# Mutating a nanobody against a molybdopterin synthase subunit

The target is a bacterial molybdopterin synthase sulfur carrier subunit.

Target sequence: MQIQLFATYRDIVNAKTVDVPVTESMTTIKELLQSLINLFPAFQKELFLDETQLSLKPHVHIFVNGRNIIHLQGLNTPFTFKDEIALIPPVGGG

Starting nanobody, numbered sequentially along the chain: QVQLVESGGGLVQAGGSLRLSCAASGSTISTMDMGWYRQAPGKERELVAAIDDDGDLRYYADSVKGRFTISRDNAKNTVYLQMNSLKPEDTAVYYCAAYDLVTRAYYWGQGTQVTVSS

The two are predicted to dock like this:
């Protein structure tokens, strides 16, 4: 499953994209992010508020087909291999 | 000092087109990821489109996909947003943003108003 990376997330992977291993049993964004963290442990602190992985940090935006998952089902948002998934920092806040 | 200045906003009828420009000064954009964001009154700022430093990757919000096109001209130090088939819900202040991949600094423009009348 390919994830597109912008801005600060590119520094973690040293690439604009990352191919994340997924199994047919992986159906939600939470599971996809867990697979990403297995490859690149630094994403744990970049994405999640704490080690429980129940809540994303307030400024983390994850997009599925151009929609922020906060407007979908959050971490329980389903995905398919056809989806265009990107990590794009909000650039907000200063 | 890096500065981003948006232009090309204005009042347009629904179905019309506008082209926004974001001119950078103080540094080249060739090392920057760039994006367009918008904010309507009473709403949070939202992504419109993002483009990587060489133009290889472009990502669009679902609400603008097929209607808006982000592009860059590194020689002119400028990023564009071509907005076609405009709708009243596209009414917002549009902000240009940049992240410098080398210095790890990011910048915002002051915004340009786009108003789409029905």
């Amino acid at each position: 499953m390919q994830i597109q990376l912008f801005a600060t997330y590119r520094d973690i992977v040293n690439a604009k994209t990352v191919d994340v291993p997924v199994t047919e049993s992986m159906t939600t964004i939470k599971e996809l992010l867990q697979s990403l963290i297995n490859l690149f442990p630094a994403f744990q602190k970049e994405l999640f508020l704490d080690e429980t992985q129940l809540s994303l940090k307030p400024h983390v935006h994850i997009f599925v087909n151009g929609r922020n998952i906060i407007h979908l089902q959050g971490l329980n948002t389903p995905f398919t291999f056809k989806d265009e998934i990107a990590l794009i920092p909000p650039v907000g806040g200063g | 000092q890096v500065q981003l200045v948006e232009s090309g906003g204005g009042l347009v009828q629904a179905g019309g087109s506008l082209r926004l420009s974001c001119a950078a000064s103080g540094s080249t954009i060739s090392t920057m990821d760039m994006g367009w964001y918008r904010q309507a009154p009473g709403k949070e700022r939202e992504l419109v489109a993002a483009i990587d430093d060489d133009g290889d990757l472009r990502y669009y919000a679902d609400s603008v996909k097929g209607r808006f096109t982000i592009s860059r001209d590194n020689a002119k130090n400028t990023v564009y947003l071509q907005m076609n088939s405009l709708k009243p819900e596209d009414t917002a202040v549009y902000y240009c943003a940049a992240y410098d991949l080398v210095t790890r600094a990011y910048y915002w423009g002051q915004g340009t108003q786009v108003t789409v009348s029905s």

All structures and outcomes here are computed predictions, plausible but untested by experiment.

Variant 1. Against the target, Tyr59→Val/Arg104→Tyr makes for a worse predicted binder. In the CDR2 loop, Tyr59 covers a broad target patch around Phe6, Phe63 and Ile88 and hydrogen-bonds to nearby backbone; the small valine reaches only Phe63 and Ile88. In CDR3, Arg104 forms a salt bridge with target Asp11, whereas tyrosine merely rests against it. Either loss could matter. The starting nanobody remains the working design, on which new mutations are made.

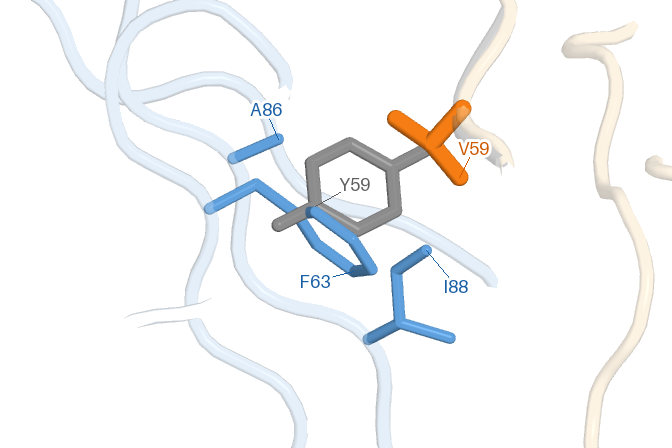
Tyr59→Val near target Phe63, Ala86 and Ile88, with the old binder laid onto the new pose; close-ups show old side chains gray, new ones orange and target residues blue. Dashes in these pictures mark polar contacts in a single prediction; only those that persist from model to model count as bonds in the text.

Variant 2. With Asp33→Asn/Tyr99→Phe on the binder, predicted binding is far down on the working design. Asp33, in CDR1, pairs with target Arg10 and hydrogen-bonds to the backbone of target Ala7, while Tyr99, in CDR3, lies against target Ala7 and Thr8. The mutations remove a charge and a hydroxyl. The variant cannot be placed reliably on the target, so its contacts are unknown.

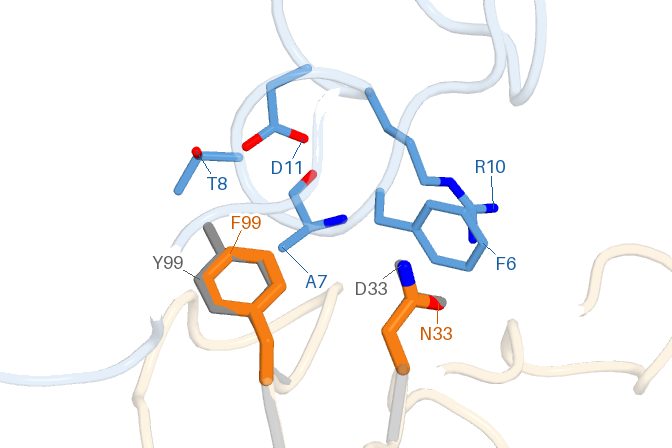
Asp33→Asn/Tyr99→Phe near target Ala7, Thr8, Arg10 and Asp11, with the variant laid onto the earlier design's pose.

Variant 3. The Asp33→His/Tyr99→Phe variant is predicted to bind far less avidly than the working design. Again no dependable pose emerges. Histidine cannot offer target Arg10 a negative charge, but Phe99 is common to this variant and the previous one and could equally be responsible.

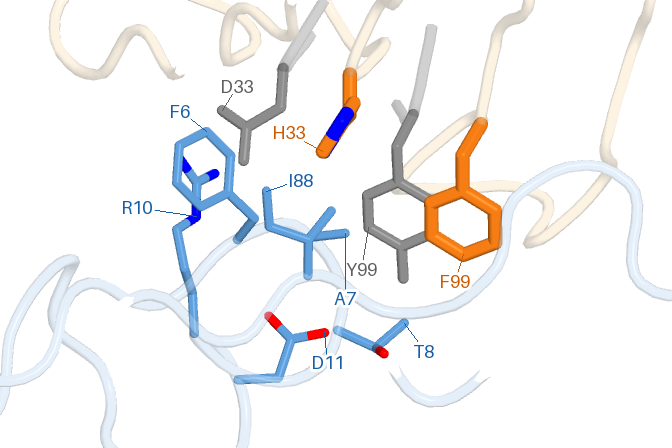
Asp33→His/Tyr99→Phe near target Phe6, Ala7, Arg10 and Asp11.

Variant 4. Asp33→Glu/Leu57→Pro makes for a much worse binder in the model. Glu33 keeps the bonds to target Ala7 and Arg10 and adds contact with Phe6. Leu57, in CDR2, rests on target Phe6, Lys16 and Thr17, but proline makes no lasting contact, and the binder's Arg58 now meets target Gln4 and Phe6. Proline restricts the backbone and may distort the loop, though the longer acid could also contribute.

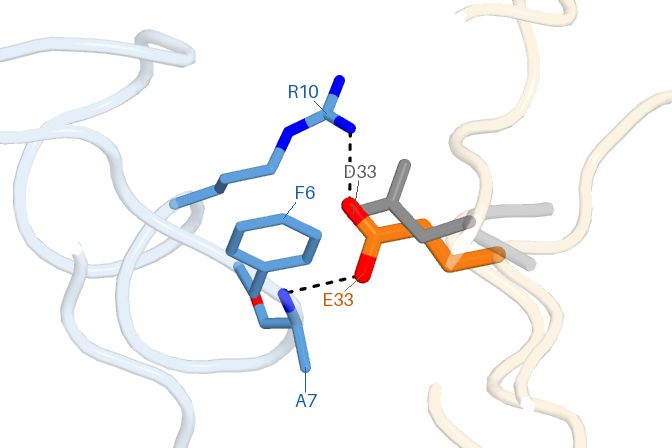
Asp33→Glu near target Phe6, Ala7 and Arg10.

Variant 5. With Asp52→Gly/Tyr99→Asp, predicted binding falls far below that of the working design. Glycine removes a CDR2 side chain that forms a salt bridge with target Lys16. Aspartate replaces the ring beside target Ala7 and Thr8 with a negative charge, which nearby target Asp11 might repel. The modelled complex is too uncertain to check either idea.

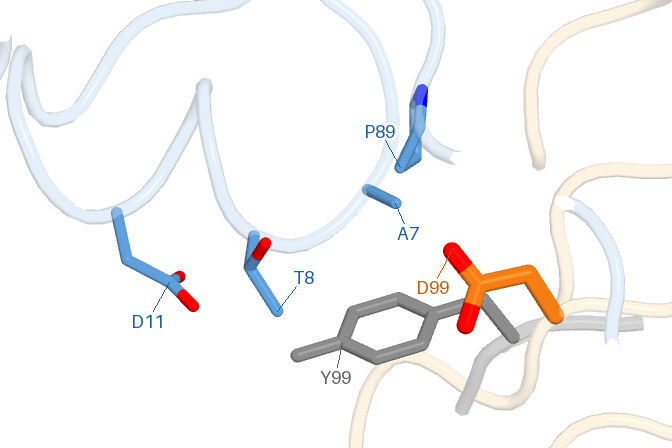
Tyr99→Asp near target Ala7, Thr8, Asp11 and Pro89.

Variant 6. The Asp33→Glu/Asp54→Ser variant is expected to bind much less avidly than the working design. Serine gives up the charge with which Asp54, in CDR2, pairs with target Lys16, and no trustworthy pose results. Glu33 has now fared poorly alongside different mutations, hinting that side-chain length matters there as well as charge.

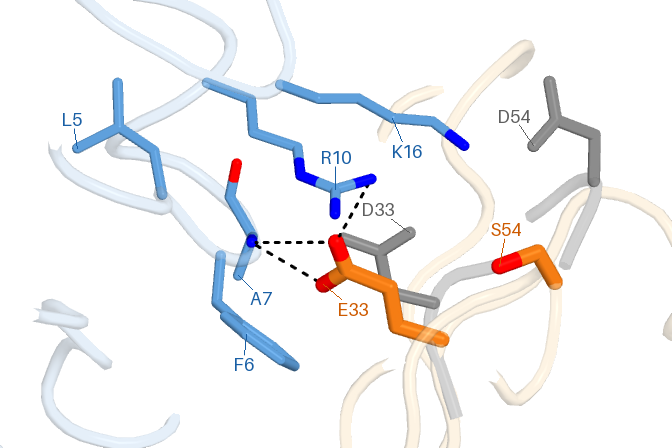
Asp33→Glu/Asp54→Ser near target Phe6, Ala7, Arg10 and Lys16.

Variant 7. Against the target, Arg104→Lys/Tyr106→Glu makes for a better predicted binder. Lys104 preserves the salt bridge with target Asp11 and also nestles against that residue. Further along CDR3, Glu106 keeps tyrosine's contact with target Val91 and adds a hydrogen bond to the backbone of Gly92, in the target's C-terminal tail. Either could account for the gain, and both enter the working design.

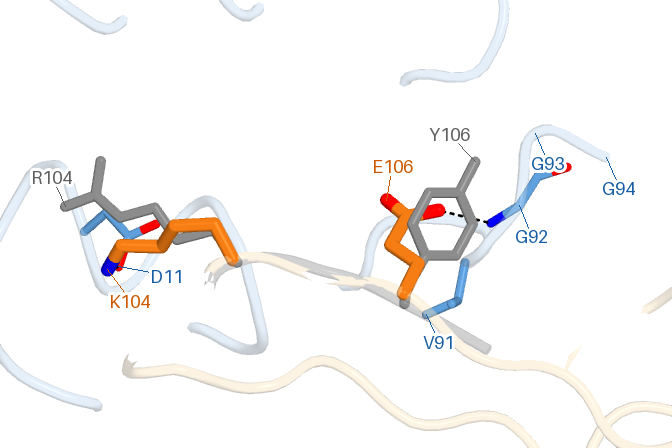
Arg104→Lys/Tyr106→Glu near target Asp11, Val91 and Gly92.

Variant 8. With Asp56→Gln/Leu57→Tyr, predicted binding is sharply down. In the working design, Asp56 of CDR2 forms a salt bridge with target Lys16; neutral glutamine finds no stable partner. Tyr57 hydrogen-bonds to target Gln4 and still meets Phe6, but loses leucine's contacts with Lys16 and Thr17. The new bond apparently cannot offset what is lost around the lysine.

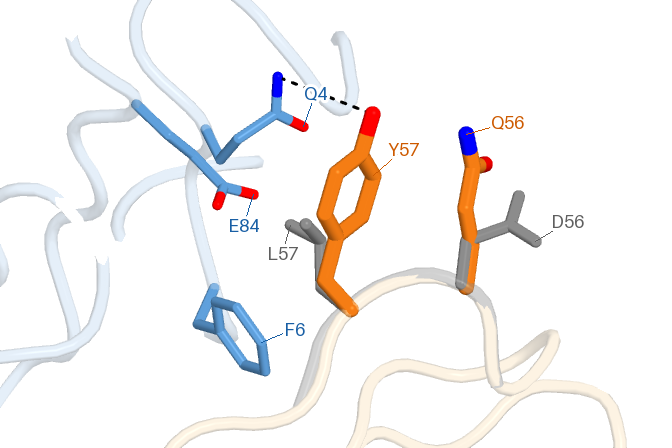
Asp56→Gln/Leu57→Tyr near target Gln4, Phe6 and Glu84, with the old binder laid onto the new pose.

Variant 9. The Ile51→Leu/Ala97→Lys variant is expected to bind far less avidly than the working design. CDR2 position 51 only grazes target Phe6 with either side chain. Ala97, at the base of CDR3, sits against target Val91, whereas lysine just brushes Val91 and Ala7. The binder's Leu47 and Ala50 also lose target Ile88. A long, charged side chain probably fits this nonpolar spot badly.

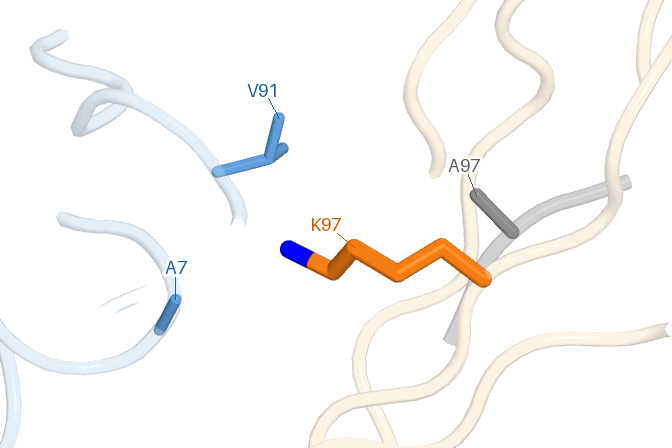
Ala97→Lys near target Ala7 and Val91.

Variant 10. Asp33→Ser/Lys104→Leu makes for a much worse predicted binder. The model finds no convincing placement for it. Serine cannot form a salt bridge with target Arg10, nor leucine with target Asp11, so the binder gives up charge pairing with neighboring residues of a target helix.

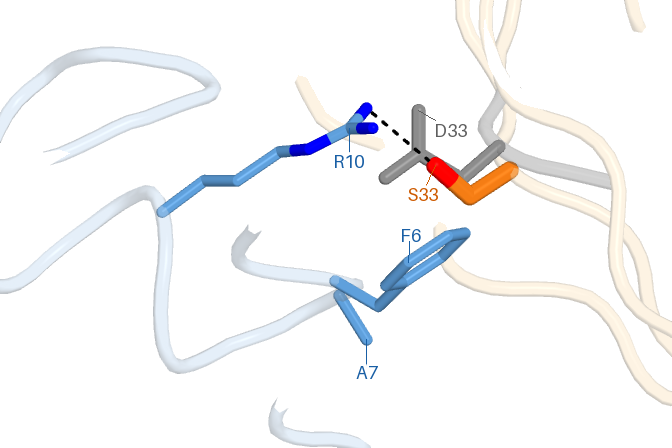
Asp33→Ser near target Phe6, Ala7 and Arg10.

Variant 11. With Asp33→Ser/Tyr99→Trp, modelled binding drops steeply from the working design. Ser33 only skims target Ala7 and Arg10, without aspartate's bonds. Tyr99 in the working design hydrogen-bonds to target Asp11; tryptophan loses that bond and the Thr8 contact, lying instead against target Ala7, Ile88, Pro89 and Val91. Extra nonpolar contact seems a poor exchange for these polar links.

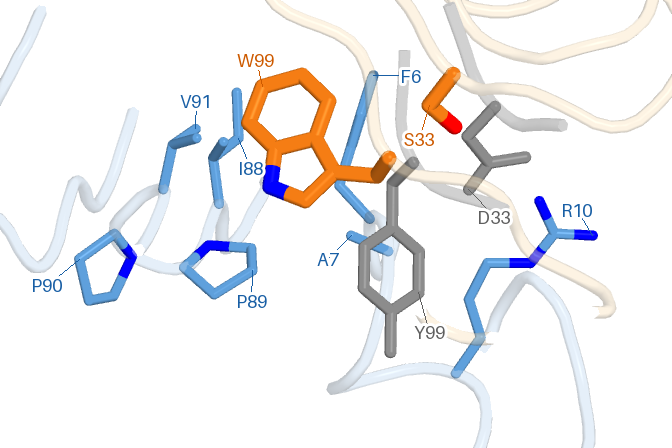
Asp33→Ser/Tyr99→Trp near target Ala7, Arg10, Ile88, Pro89 and Val91.

Variant 12. The Ala98→Glu/Tyr99→Arg variant is predicted to bind much less avidly than the working design. Ala98, in CDR3, lightly touches target Val91, a nonpolar neighbor ill suited to glutamate. Arginine could in principle pair with target Asp11, but it sacrifices the ring against Ala7 and Thr8, and no reliable pose shows such a pairing.

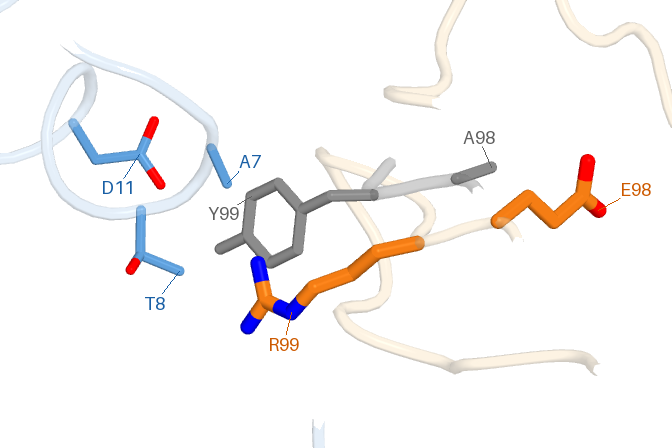
Ala98→Glu/Tyr99→Arg near target Ala7, Thr8 and Asp11.

Variant 13. Against the target, Leu57→Phe/Tyr99→Met makes for a far worse computed binder. Phenylalanine adds bulk where leucine fits among target Gln4, Phe6, Lys16 and Thr17. Methionine has neither tyrosine's ring nor its hydroxyl for target Asp11. With the pose unresolved, the contacts cannot say which matters more.

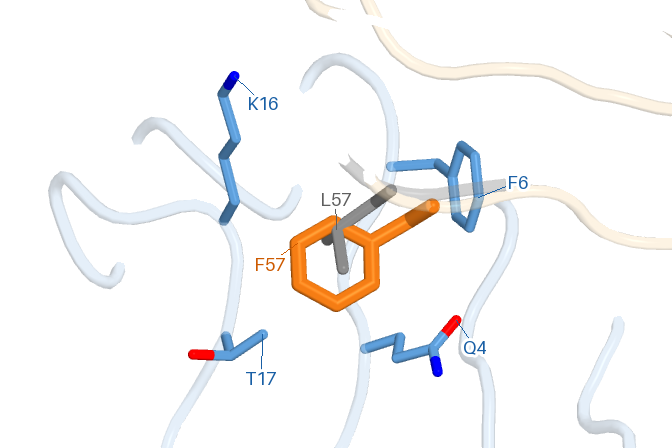
Leu57→Phe near target Gln4, Phe6, Lys16 and Thr17.

Variant 14. With Tyr99→Ile/Leu101→Trp, expected binding is far down on the working design, and the complex is again uncertain. Leu101, in CDR3, leans against target Arg10, where tryptophan may be too large. Isoleucine cannot hydrogen-bond to target Asp11. The varied replacements at position 99 suggest that tyrosine's shape and hydroxyl are useful together.

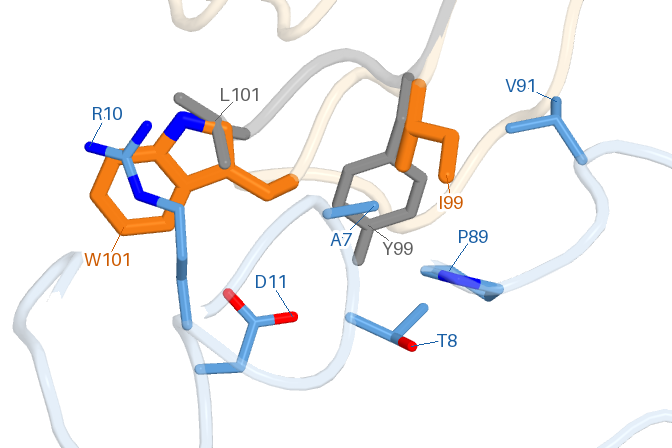
Tyr99→Ile/Leu101→Trp near target Ala7, Thr8, Arg10 and Asp11, with the variant laid onto the earlier design's pose.

Variant 15. The Ala50→Ser/Asp56→Tyr variant is expected to bind far less avidly than the working design. Ala50, in CDR2, sits against target Phe6 and Ile88, which the more polar serine hardly reaches. Tyr56 has no consistent contact, and target Lys16 loses its salt bridges to both Asp56 and Asp52 of the binder. Looser packing and weaker charge pairing may both contribute.

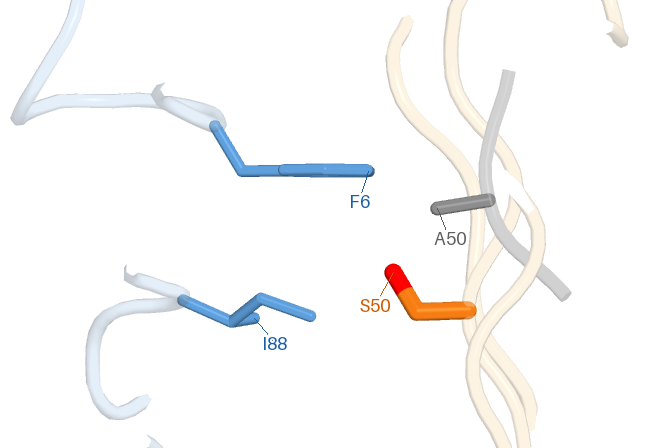
Ala50→Ser near target Phe6 and Ile88.

Variant 16. Tyr59→Gln/Glu106→Tyr makes for a better binder in the model. Gln59 keeps contact with target Phe6, Phe63, Ala86 and Ile88, more than valine managed, but drops tyrosine's hydrogen bonds to the target backbone. Restored Tyr106 trades the bond to target Gly92 for packing against Thr8, Val91 and Gly92. The framework shifts too, with Glu44 bonding to target His59 and Leu47 meeting target His61. Similar framework contacts appear in poorer variants, so the contacts do not fully explain the gain. Both mutations join Lys104 in the working design.

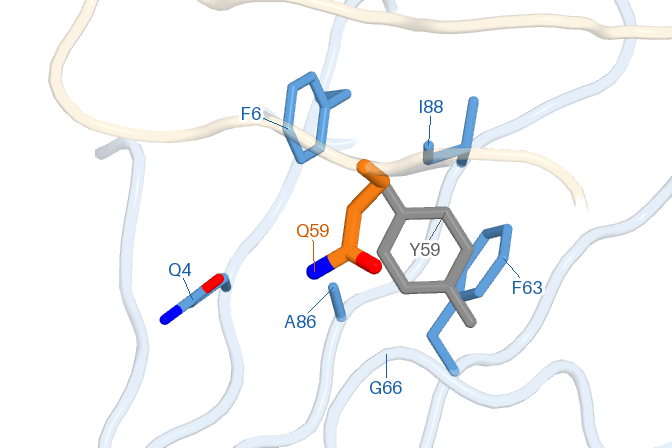
Tyr59→Gln near target Phe6, Phe63, Ala86 and Ile88, with the old binder laid onto the new pose.

Variant 17. With Asp56→Pro/Leu101→Phe, predicted binding is sharply down on the working design. Proline loses the salt bridge to target Lys16 and may bend CDR2, where Leu57 lets go of target Phe6. Phe101 keeps target Arg10 and adds Ala7. Even new salt bridges, from the binder's Asp52 to target Arg10 and Asp53 to target Lys16, do not appear to compensate.

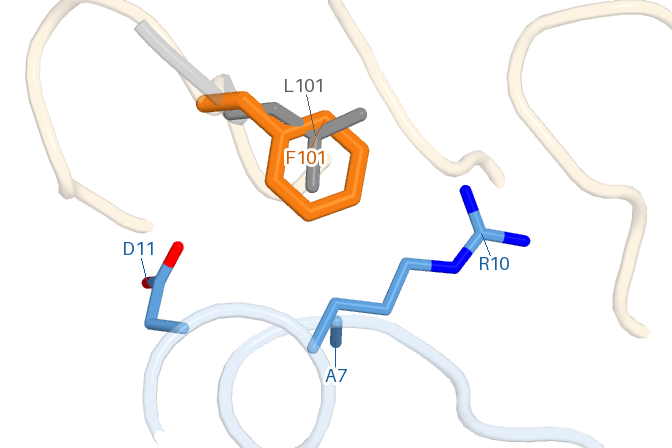
Leu101→Phe near target Ala7, Arg10 and Asp11.

Variant 18. The Asp52→Trp/Asp54→Glu variant is predicted to bind more avidly than the working design. Trp52 gives up a salt bridge with target Lys16 but spreads over Leu5, Phe6, Lys16, Ala86 and Ile88 and hydrogen-bonds to the Leu5 backbone. It takes over Phe6 from the binder's Leu57 and Gln59, while Glu54 maintains its pairing with target Lys16. Covering this largely nonpolar surface while keeping acids nearby plausibly explains the gain, though neither mutation is tested alone. Both are carried forward.

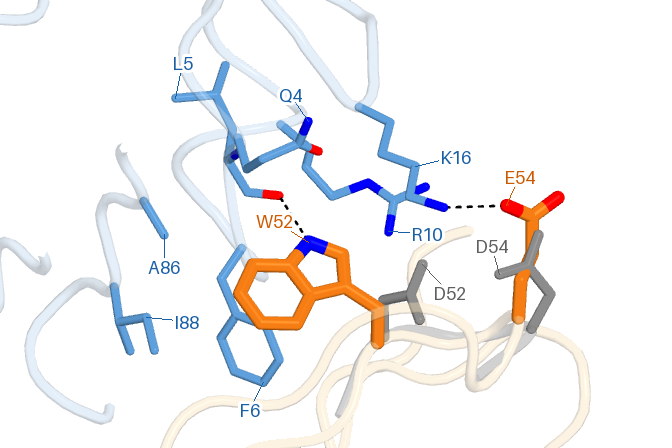
Asp52→Trp/Asp54→Glu near target Leu5, Phe6, Lys16, Ala86 and Ile88.

Variant 19. Against the target, Asp56→Ser/Leu57→Ile makes for a worse predicted binder. Serine loses the salt bridge to target Lys16 and gains no lasting contact. Leu57 now rests only on target Gln4, and isoleucine, which branches closer to the backbone, just grazes Gln4 and Lys16. Like the other replacements of Asp56, this suggests that its charge is useful. The working design stands.

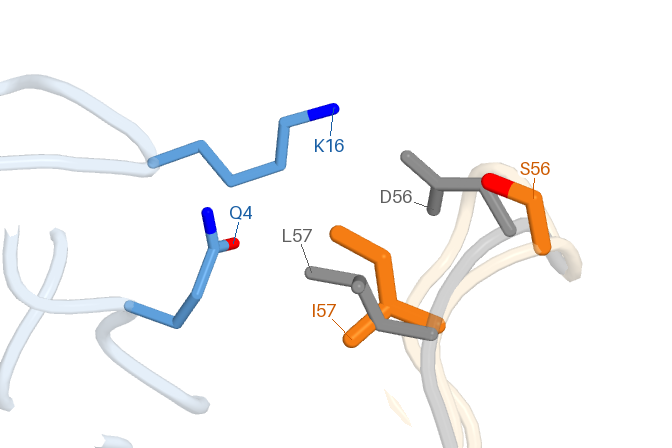
Asp56→Ser/Leu57→Ile near target Gln4 and Lys16.

The best design overall is variant 18, which differs from the start by Asp52→Trp/Asp54→Glu/Tyr59→Gln/Arg104→Lys. It is predicted to bind far better than the starting nanobody, with a confidently modelled interface.

Final sequence: QVQLVESGGGLVQAGGSLRLSCAASGSTISTMDMGWYRQAPGKERELVAAIWDEGDLRQYADSVKGRFTISRDNAKNTVYLQMNSLKPEDTAVYYCAAYDLVTKAYYWGQGTQVTVSS

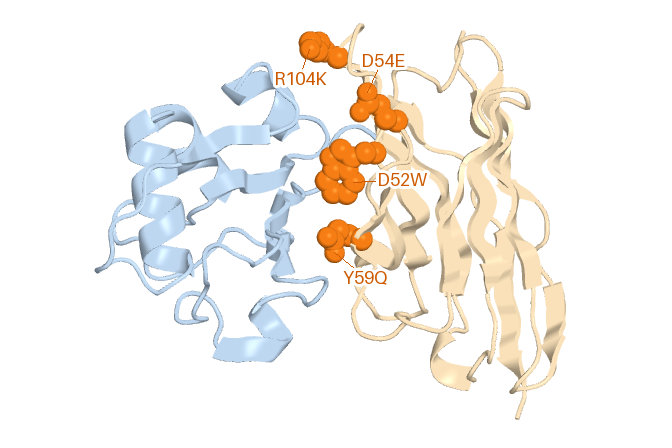
The final complex, with the target pale blue, the binder pale orange and side chains that differ from the start as orange spheres.

The predictions favor a binder that covers the target's nonpolar surface and matches the charges beside it, although paired mutations leave each position's contribution an inference. Target Phe6, Phe63, Ala86 and Ile88 suit a large aromatic at binder position 52, supported by Leu47, a small Ala50 and Gln59. Target Val91 and the adjoining tail suit the rings of Tyr37, Tyr106 and Trp108, though glutamate is also accommodated at 106.

Among the charges, target Arg10 is best met by the binder's Asp33 and Asp53, target Lys16 by acids at 54 and 56, and target Asp11 by a positive side chain at 104 and the hydroxyl of Tyr99. The predictions argue against replacing Asp33, Tyr99 or Asp56, even conservatively, and against exchanging the leucines at 57 and 101. They also disfavor proline in CDR2 and long, charged side chains at 97 or 98, next to target Val91.